User: The target is a DUF1828 domain-containing protein from Clostridia.

Target sequence: MIRTKTDDEITDTTLKLRIRFDYKTTRKQNRFFLNNKGIDRIAEEIREQQSALLRNVPIQGIKIEDIDLTSDIYIVTDEFTGTEVAYAPIQLLISADSLEDVIKFVMREELRKIELLEPDSIVLNKNEIERILFRMSEEVRNIVSLALRRLEGGR

Starting binder: EEEPDVFIALEIDENGNFRLSRDDIQIILNQLERIVQAIFDNGDGDFEDVVKFAEKIIKAFEEELREAIRRS

A model of the two together, with the target as the first chain:
């Protein structure tokens, strides 16, 4: 449980954040033969799929308040292989029950930016602080494990 | 590189609770952002340095907590 100290005084424990995820085309989705589409079109389809998941799949402790799909798709060229990768940004406005829930939600490859909008401060007991530290450590280990599996199996 | 100079000043209230300002929380969130980018931008899988970087950041937050508790 998170409590704000002011009130003036707000007793609401809800965090509000703005988050940007950039979704990239995968190697499988970049196969030219598979769909005869430009990579920008593939990236748009990925963005549409991901936004539908965000709207329709419940996420513990997270409420999606707004999904903004208006940012332009951009393309990056791998300087070694000449391969193009497209990125499709999604900007989210979310409400979260706790900082721990935020950490679980944002620790993923697509993360580009996180901004806390509200509140001006939170009050945590020792147990809540320790849970946040544990969650940070756990999610880092999860992401490293994912990255390793992709290097070993994804080629 | 590193940013071991990240500073968060934890305050303990009269009840032994910790207060984090929006700026303190944002510093934490910025470090998470950097950890993710370091892991996935480190192409060829020498993750040992990236893991050490992430552990350094988490330890810095732990040390600030322990110092604040020691004072209480």
């Amino acid at each position: 449980m998170i409590r704000t100290k002011t009130d003036d005084e707000i007793t609401d424990t809800t965090l509000k954040l703005r988050i940007r995820f950039d979704y990239k085309t995968t190697r499988k989705q970049n196969r030219f033969f598979l769909n005869n589409k430009g990579i920008d079109r593939i990236a748009e389809e990925i963005r549409e799929q991901q936004s539908a998941l965000l709207r329709n799949v419940p996420i513990q402790g997270i409420k999606i308040e707004d999904i903004d799909l208006t940012s332009d798709i951009y393309i990056v060229t791998d300087e070694f292989t000449g391969t193009e990768v497209a990125y499709a940004p999604i900007q989210l406005l979310i409400s979260a029950d706790s900082l721990e829930d935020v950490i679980k939600f944002v620790m993923r490859e697509e993360l580009r930016k996180i901004e806390l909008l509200e509140p001006d401060s939170i009050v945590l007991n020792k147990n809540e602080i320790e849970r946040i530290l544990f969650r940070m450590s756990e999610e880092v280990r999860n992401i490293v494990s994912l990255a390793l599996r992709r290097l070993e199996g994804g080629r | 590189e590193e940013e071991p100079d990240v500073f968060i000043a934890l305050e303990i209230d009269e009840n032994g609770n910790f207060r984090l300002s929006r700026d303190d929380i944002q510093i934490i969130l910025n470090q998470l952002e950097r950890i993710v980018q370091a892991i996935f931008d480190n192409g060829d899988g020498d993750f040992e340095d990236v893991v050490k970087f992430a552990e350094k950041i988490i330890k810095a937050f732990e040390e600030e907590l322990r110092e604040a508790i020691r004072r209480s």

Reply: Every structure and binding outcome here is a prediction from a modelled interface, not a measurement.

User: Rate the binder swaps F18T, E55A and F61A together: predicted to help, hurt or be neutral?

Reply: Neutral, so the baseline stays. On the binder's second strand, Thr18 keeps the backbone hydrogen bond to target Leu124 but loses Lys126. In its second helix, Ala61 gives up target Met136, and position 55 has no steady contact either way. Neither aromatic ring seems essential here.

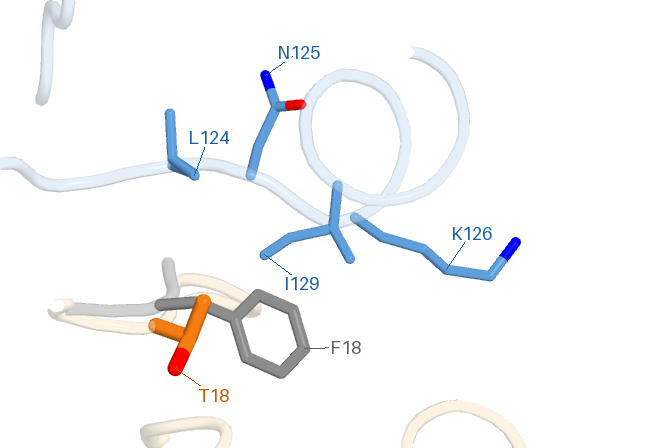
F18T near target Leu124, Lys126 and Ile129, with the old side chain gray, the new one orange and target residues blue. Dashes in these pictures mark polar contacts in a single prediction; a bond that most other predictions lack is treated as absent in the text.

User: In the model, do L32R and L65M tighten or loosen the complex?

Reply: They loosen it greatly, leaving no reliable placement for the binder. Leu32, in its first helix, lies against target Ile103, Met107 and Met136, while Leu65 meets target Ile129 and Leu133. Burying arginine's charge in that first greasy patch is the likelier problem, though neither swap is tested alone.

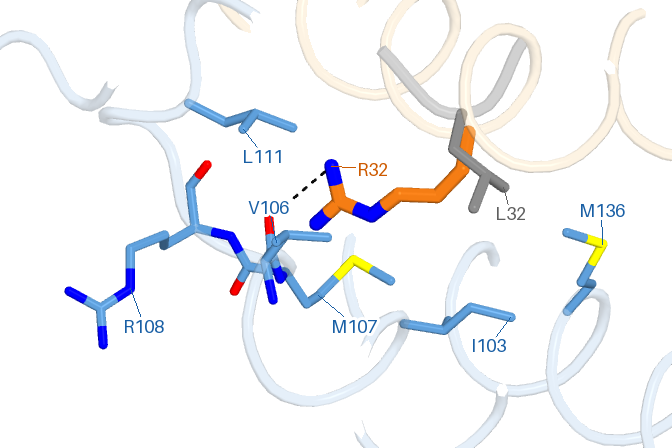
L32R among target Ile103, Met107 and Met136.

User: Is a candidate with F18V, L20S and E33D predicted to bind more tightly than the baseline?

Reply: No, far more weakly. Both strand positions keep their backbone bonds, but Val18 loses target Lys126, and Ser20 loses leucine's side-chain contact with target Ile122 and Leu124. Binder Asp33 shifts from target Arg112 and Lys113 to Leu111. Strand pairing probably needs hydrophobic support.

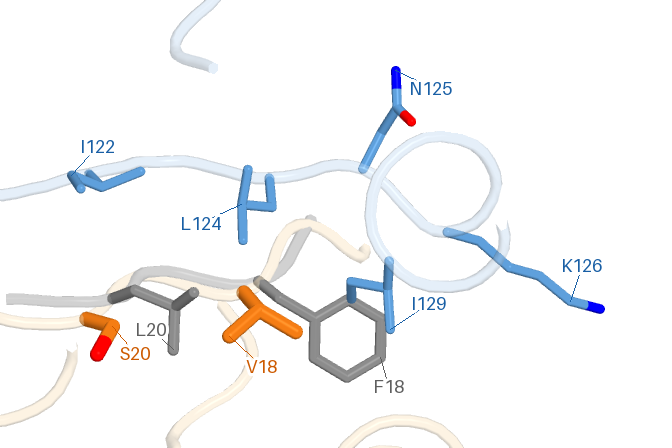
F18V and L20S beside target Ile122, Leu124 and Ile129.

User: How do the predictions rate R19K with I25K?

Reply: They hurt badly, and the model cannot settle on a bound arrangement. Binder Ile25 normally nestles among target Leu99, Leu116 and Ile122, which offer nothing to offset a lysine's charge. That seems more disruptive than exchanging one positive residue for another at 19.

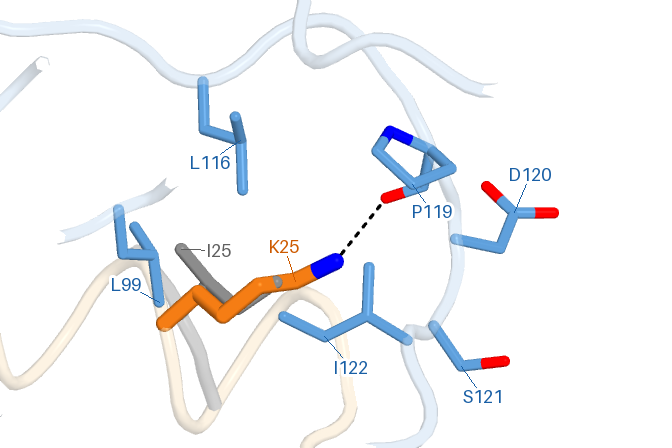
I25K near target Leu99, Leu116 and Ile122.

User: Do F18E, V36E and E62Y tighten or loosen the modelled complex?

Reply: They loosen it substantially. Binder Glu18 loses target Lys126, and Tyr62 retains Leu133. Glu36, in the first helix, loses target Glu109 but stays against Met107 and Leu111. A carboxylate beside hydrophobic residues and another acid plausibly costs more than the valine it replaces.

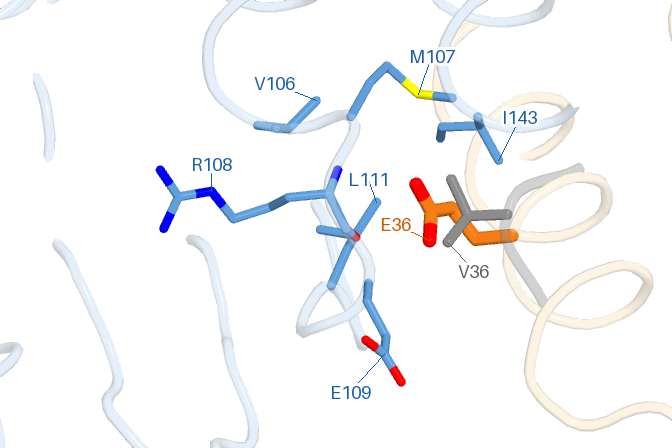
V36E beside target Met107, Glu109 and Leu111.

User: Is binding predicted to be tighter with R19L and E62R?

Reply: Yes, and this becomes the baseline. Binder Arg19 sits close to the target's positive Lys5; leucine touches that lysine without the repulsion. Binder Arg62 keeps target Leu133 and adds a salt bridge to Glu130. Both changes improve the charge match, so either could contribute.

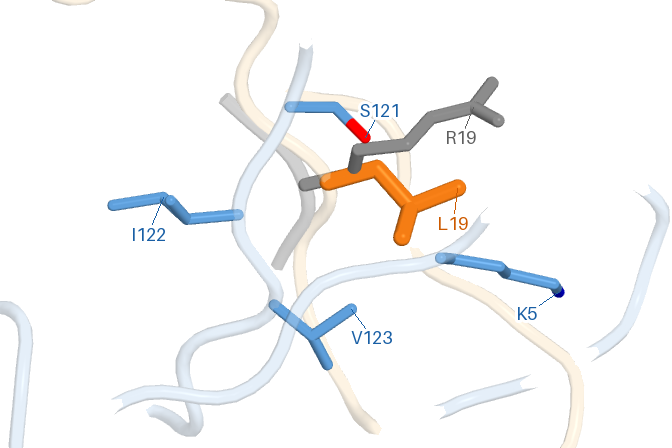
R19L near target Lys5 and Ser121.

User: Are I57W and I58V predicted to help, hurt or be neutral?

Reply: Neutral; neither carries forward. In the binder's second helix, Trp57 reaches target Met136, which isoleucine only grazes, while the shorter Val58 withdraws from Met136 and merely brushes Ser137. Gain and loss may cancel.

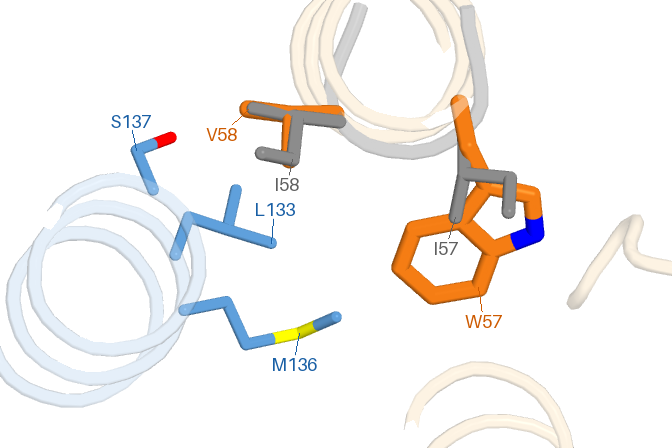
I57W and I58V near target Leu133, Met136 and Ser137.

User: Which way do N17V and R62L move the modelled complex?

Reply: They loosen it. Binder Val17 touches target Val123, as asparagine does. Leu62 keeps target Leu133 but cannot form the Glu130 salt bridge, which suggests that arginine's charge is useful there.

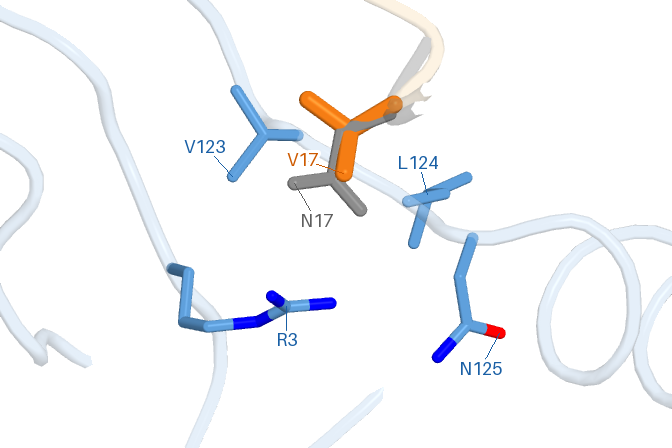
N17V near target Arg3 and Val123.

User: Does a candidate with Q37Y, I39Y and F47I bind more tightly in the model?

Reply: No, more weakly. The binder's loop residue Phe47 spans target Val144, Ala147, Leu148 and Leu151; isoleucine reaches only Val144 and Leu148. Binder Tyr39 trades target Val144 for Ala147, and Tyr37 finds no steady partner. Reduced coverage of this target helix may explain the decline.

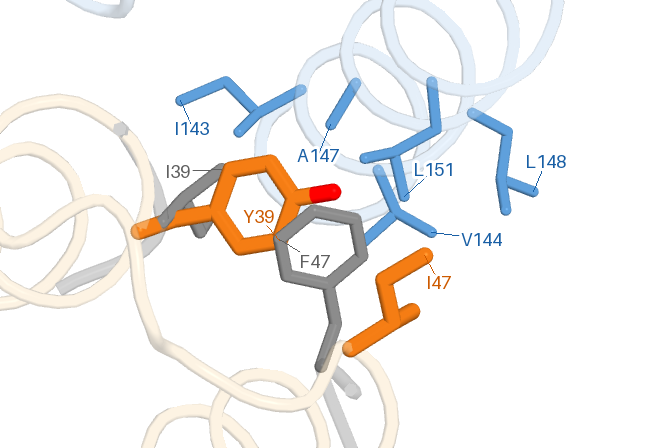
F47I and I39Y along target Ile143, Val144, Ala147, Leu148 and Leu151.

User: What is the predicted rating for I28V with L32V?

Reply: Neutral, so the baseline stands. Both shortened binder residues lose target Met136, but Val32 still meets Met107 and Ile114. This stretch of the first helix apparently tolerates smaller side chains that stay hydrophobic.

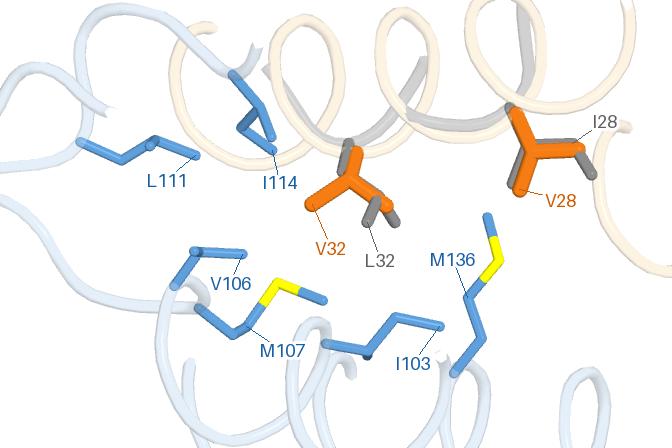
L32V and I28V near target Met107, Ile114 and Met136.

User: In the model, do N17S and F47M tighten or loosen things?

Reply: They loosen the complex. Binder Ser17 only skims target Val123, and Met47 loses target Ala147 and Leu151, just as isoleucine does. A flexible chain seems a poor substitute for the broad ring, although serine may share responsibility.

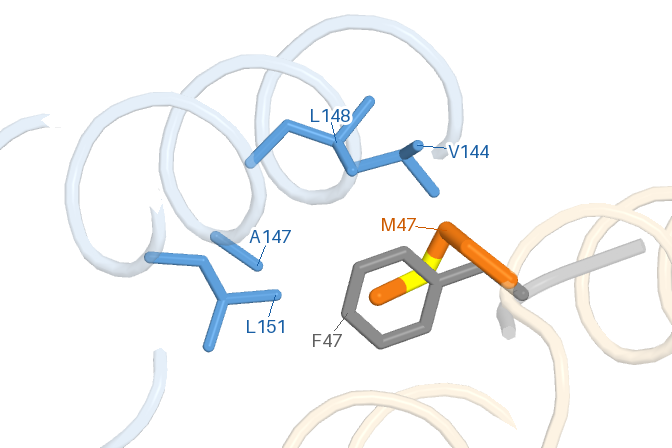
F47M beside target Val144, Ala147, Leu148 and Leu151.

User: Are D13I, R22K and V51I predicted to bind more tightly than the baseline?

Reply: Yes, and all three carry forward. Ile13, on the binder's first strand, gains target Val123, and Ile51 in the second helix rests more firmly against target Val144. Lys22, starting the first helix, loses the salt bridge to target Asp120 but keeps its hydrogen bonds to the target backbone and adds contact with Leu117 and Pro119. Binder Asn17 also gains a hydrogen bond to target Arg3. Added nonpolar contact may drive the improvement.

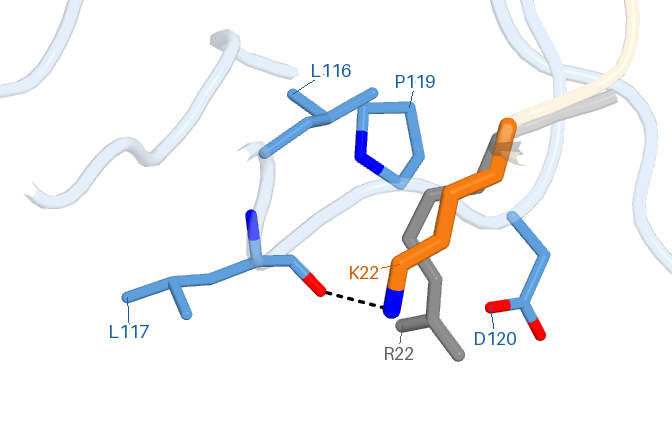
R22K beside target Leu116, Leu117, Pro119 and Asp120.

User: Rate L20F with V36L: do the predictions say help, hurt or neutral?

Reply: They hurt. Binder Phe20 keeps its backbone bond, but its side chain moves from target Ile122 to Leu124 and Ile129. Leu36 exchanges target Glu109 for Arg108, and binder Gln37 loses its hydrogen bond to the Arg112 backbone. Extra bulk may disturb an already close fit.

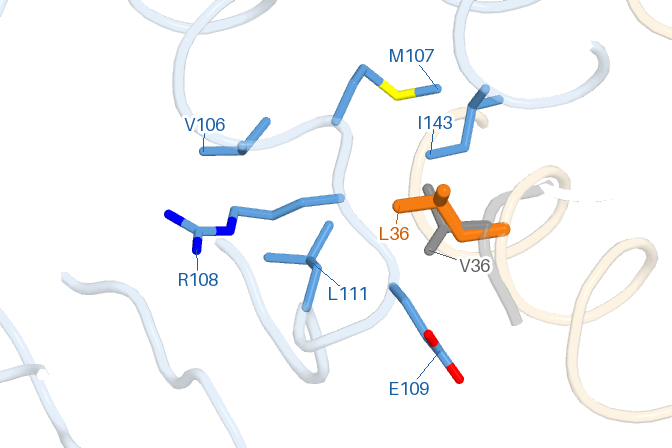
V36L near target Met107, Arg108, Glu109 and Leu111.

User: Do I25V, I58L and R70D make the modelled complex tighter or looser?

Reply: Looser. Binder Val25 and Leu58 keep the same target neighbours, position 70 has no steady contact, and binder Asp41 even gains a salt bridge to target Arg112. The contacts don't explain this result.

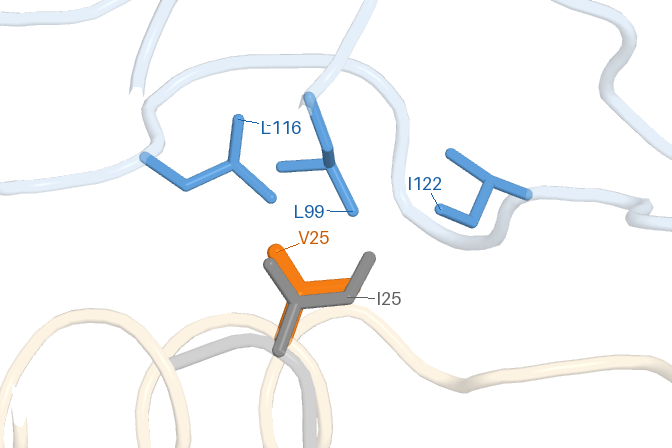
I25V among target Leu99, Leu116 and Ile122.

User: Is tighter binding expected from S21I, F40L and G45A?

Reply: No, weaker. Phe40, late in the binder's first helix, covers target Glu109, Ile143 and Ala147; leucine loses the latter two and hardly reaches Glu109. Binder positions 21 and 45 have little contact before or after, so the missing ring is the likeliest cause.

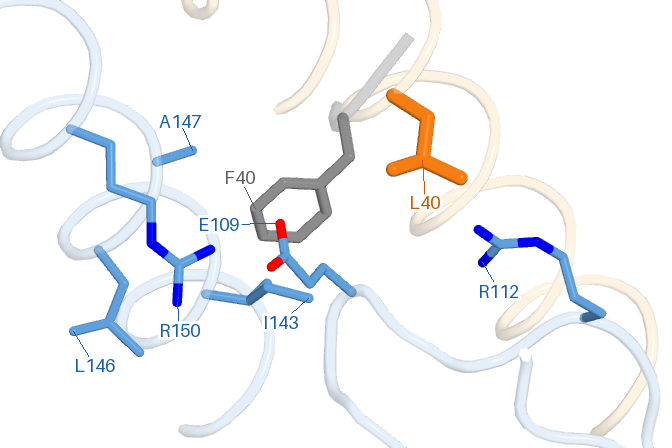
F40L near target Glu109, Ile143 and Ala147.

User: How does I25V with E33Q rate in the predictions?

Reply: It hurts. Binder Val25 again keeps its neighbours. Gln33 retains the hydrogen bond to the target's Ile114 backbone and adds one to Arg112, but no longer lies against Lys113 and Ile114. Losing an acid beside these basic residues could matter, as could valine's smaller volume.

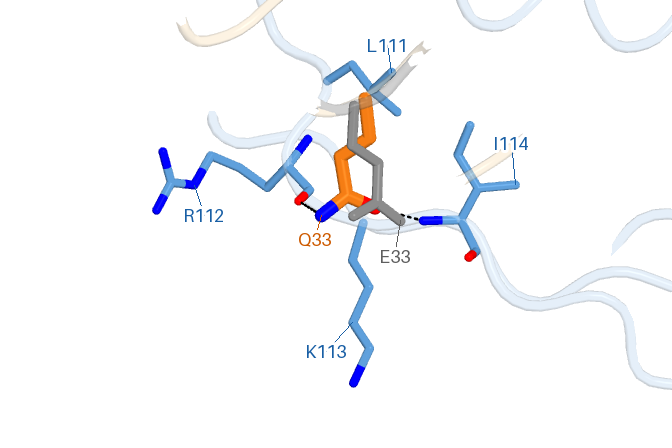
E33Q beside target Arg112, Lys113 and Ile114.

User: In the model, do K22Y, F40T and L65E tighten or loosen the complex?

Reply: They loosen it. Binder Tyr22 loses target Leu117 and Pro119, and Thr40 abandons Ile143 and Ala147. Binder Glu65 gains a salt bridge to target Lys126, but loses Ile129 and sits near the like-charged Glu130. The new bridge apparently cannot repay these losses.

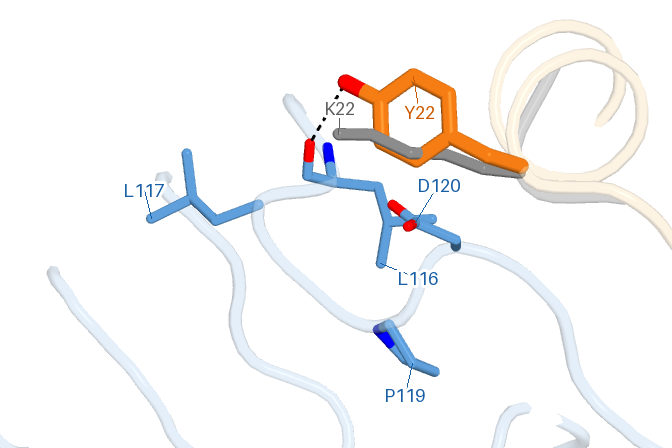
K22Y near target Leu116, Leu117, Pro119 and Asp120.

User: Does the model have I25V, F47L and R62V binding more tightly?

Reply: No, far more weakly. Binder Leu47 loses target Val144, Val62 forfeits the salt bridge to target Glu130, and Val25 keeps its partners. Each position also features in earlier weaker candidates, so the costs may add up.

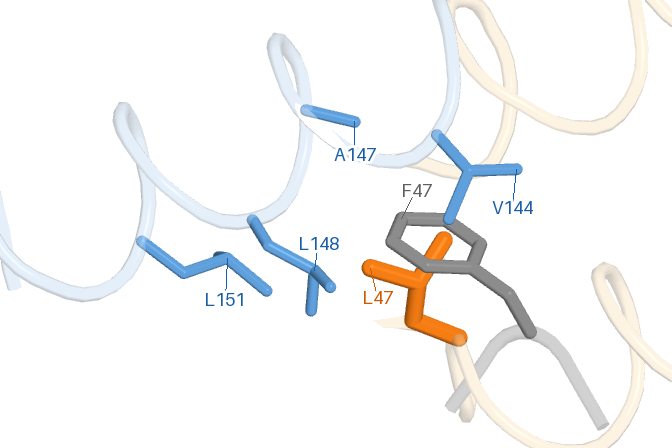
F47L beside target Val144, Ala147, Leu148 and Leu151.

User: Are L19F, I25L and E33A predicted to help, hurt or be neutral?

Reply: They hurt. Binder Phe19 touches target Ser121, as leucine does. Leu25 loses target Ile122, suggesting that shape matters as well as size. Ala33 touches target Leu111 instead of Lys113 and Ile114, and the hydrogen bond to the Ile114 backbone disappears.

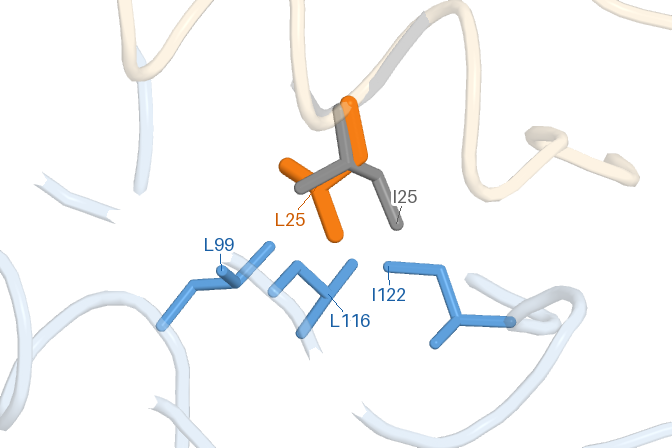
I25L among target Leu99, Leu116 and Ile122.

User: Which candidate comes out best overall?

Reply: The one combining D13I, R19L, R22K, V51I and E62R. It is predicted to bind far better than the starting design, with a confidently modelled interface.

Final binder: EEEPDVFIALEIIENGNFLLSKDDIQIILNQLERIVQAIFDNGDGDFEDVIKFAEKIIKAFREELREAIRRS

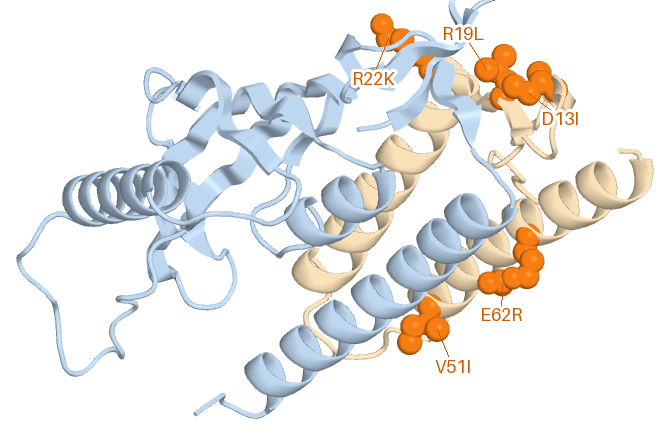
The final complex, with the target pale blue, the binder pale orange and side chains that differ from the start as orange spheres.

User: What does this target want from a binder?

Reply: The predictions favor a paired strand backed by hydrophobic helices, though every swap comes in a group, so individual preferences are inferences. Binder positions 18 and 20 bond to the backbone of target Leu124 and Ile122, with leucine preferred at 20. Binder Ile25 fits among target Leu99, Leu116 and Ile122, while nonpolar residues at 32 and 36 cover target Met107. The binder's Phe40 and Phe47 span the target helix from Ile143 to Leu151, supported by Ile51.

Around that core, the predictions favor binder Ile13 against target Val123, an uncharged Leu19 near target Lys5, Lys22 by target Asp120, Glu33 beside target Lys113, and Arg62 paired with target Glu130. They disfavor charges at binder positions 25, 32 and 36, smaller replacements for Phe40 or Phe47, and extra bulk at 20 and 36 together. Binder positions 18, 28 and 61 appear more forgiving.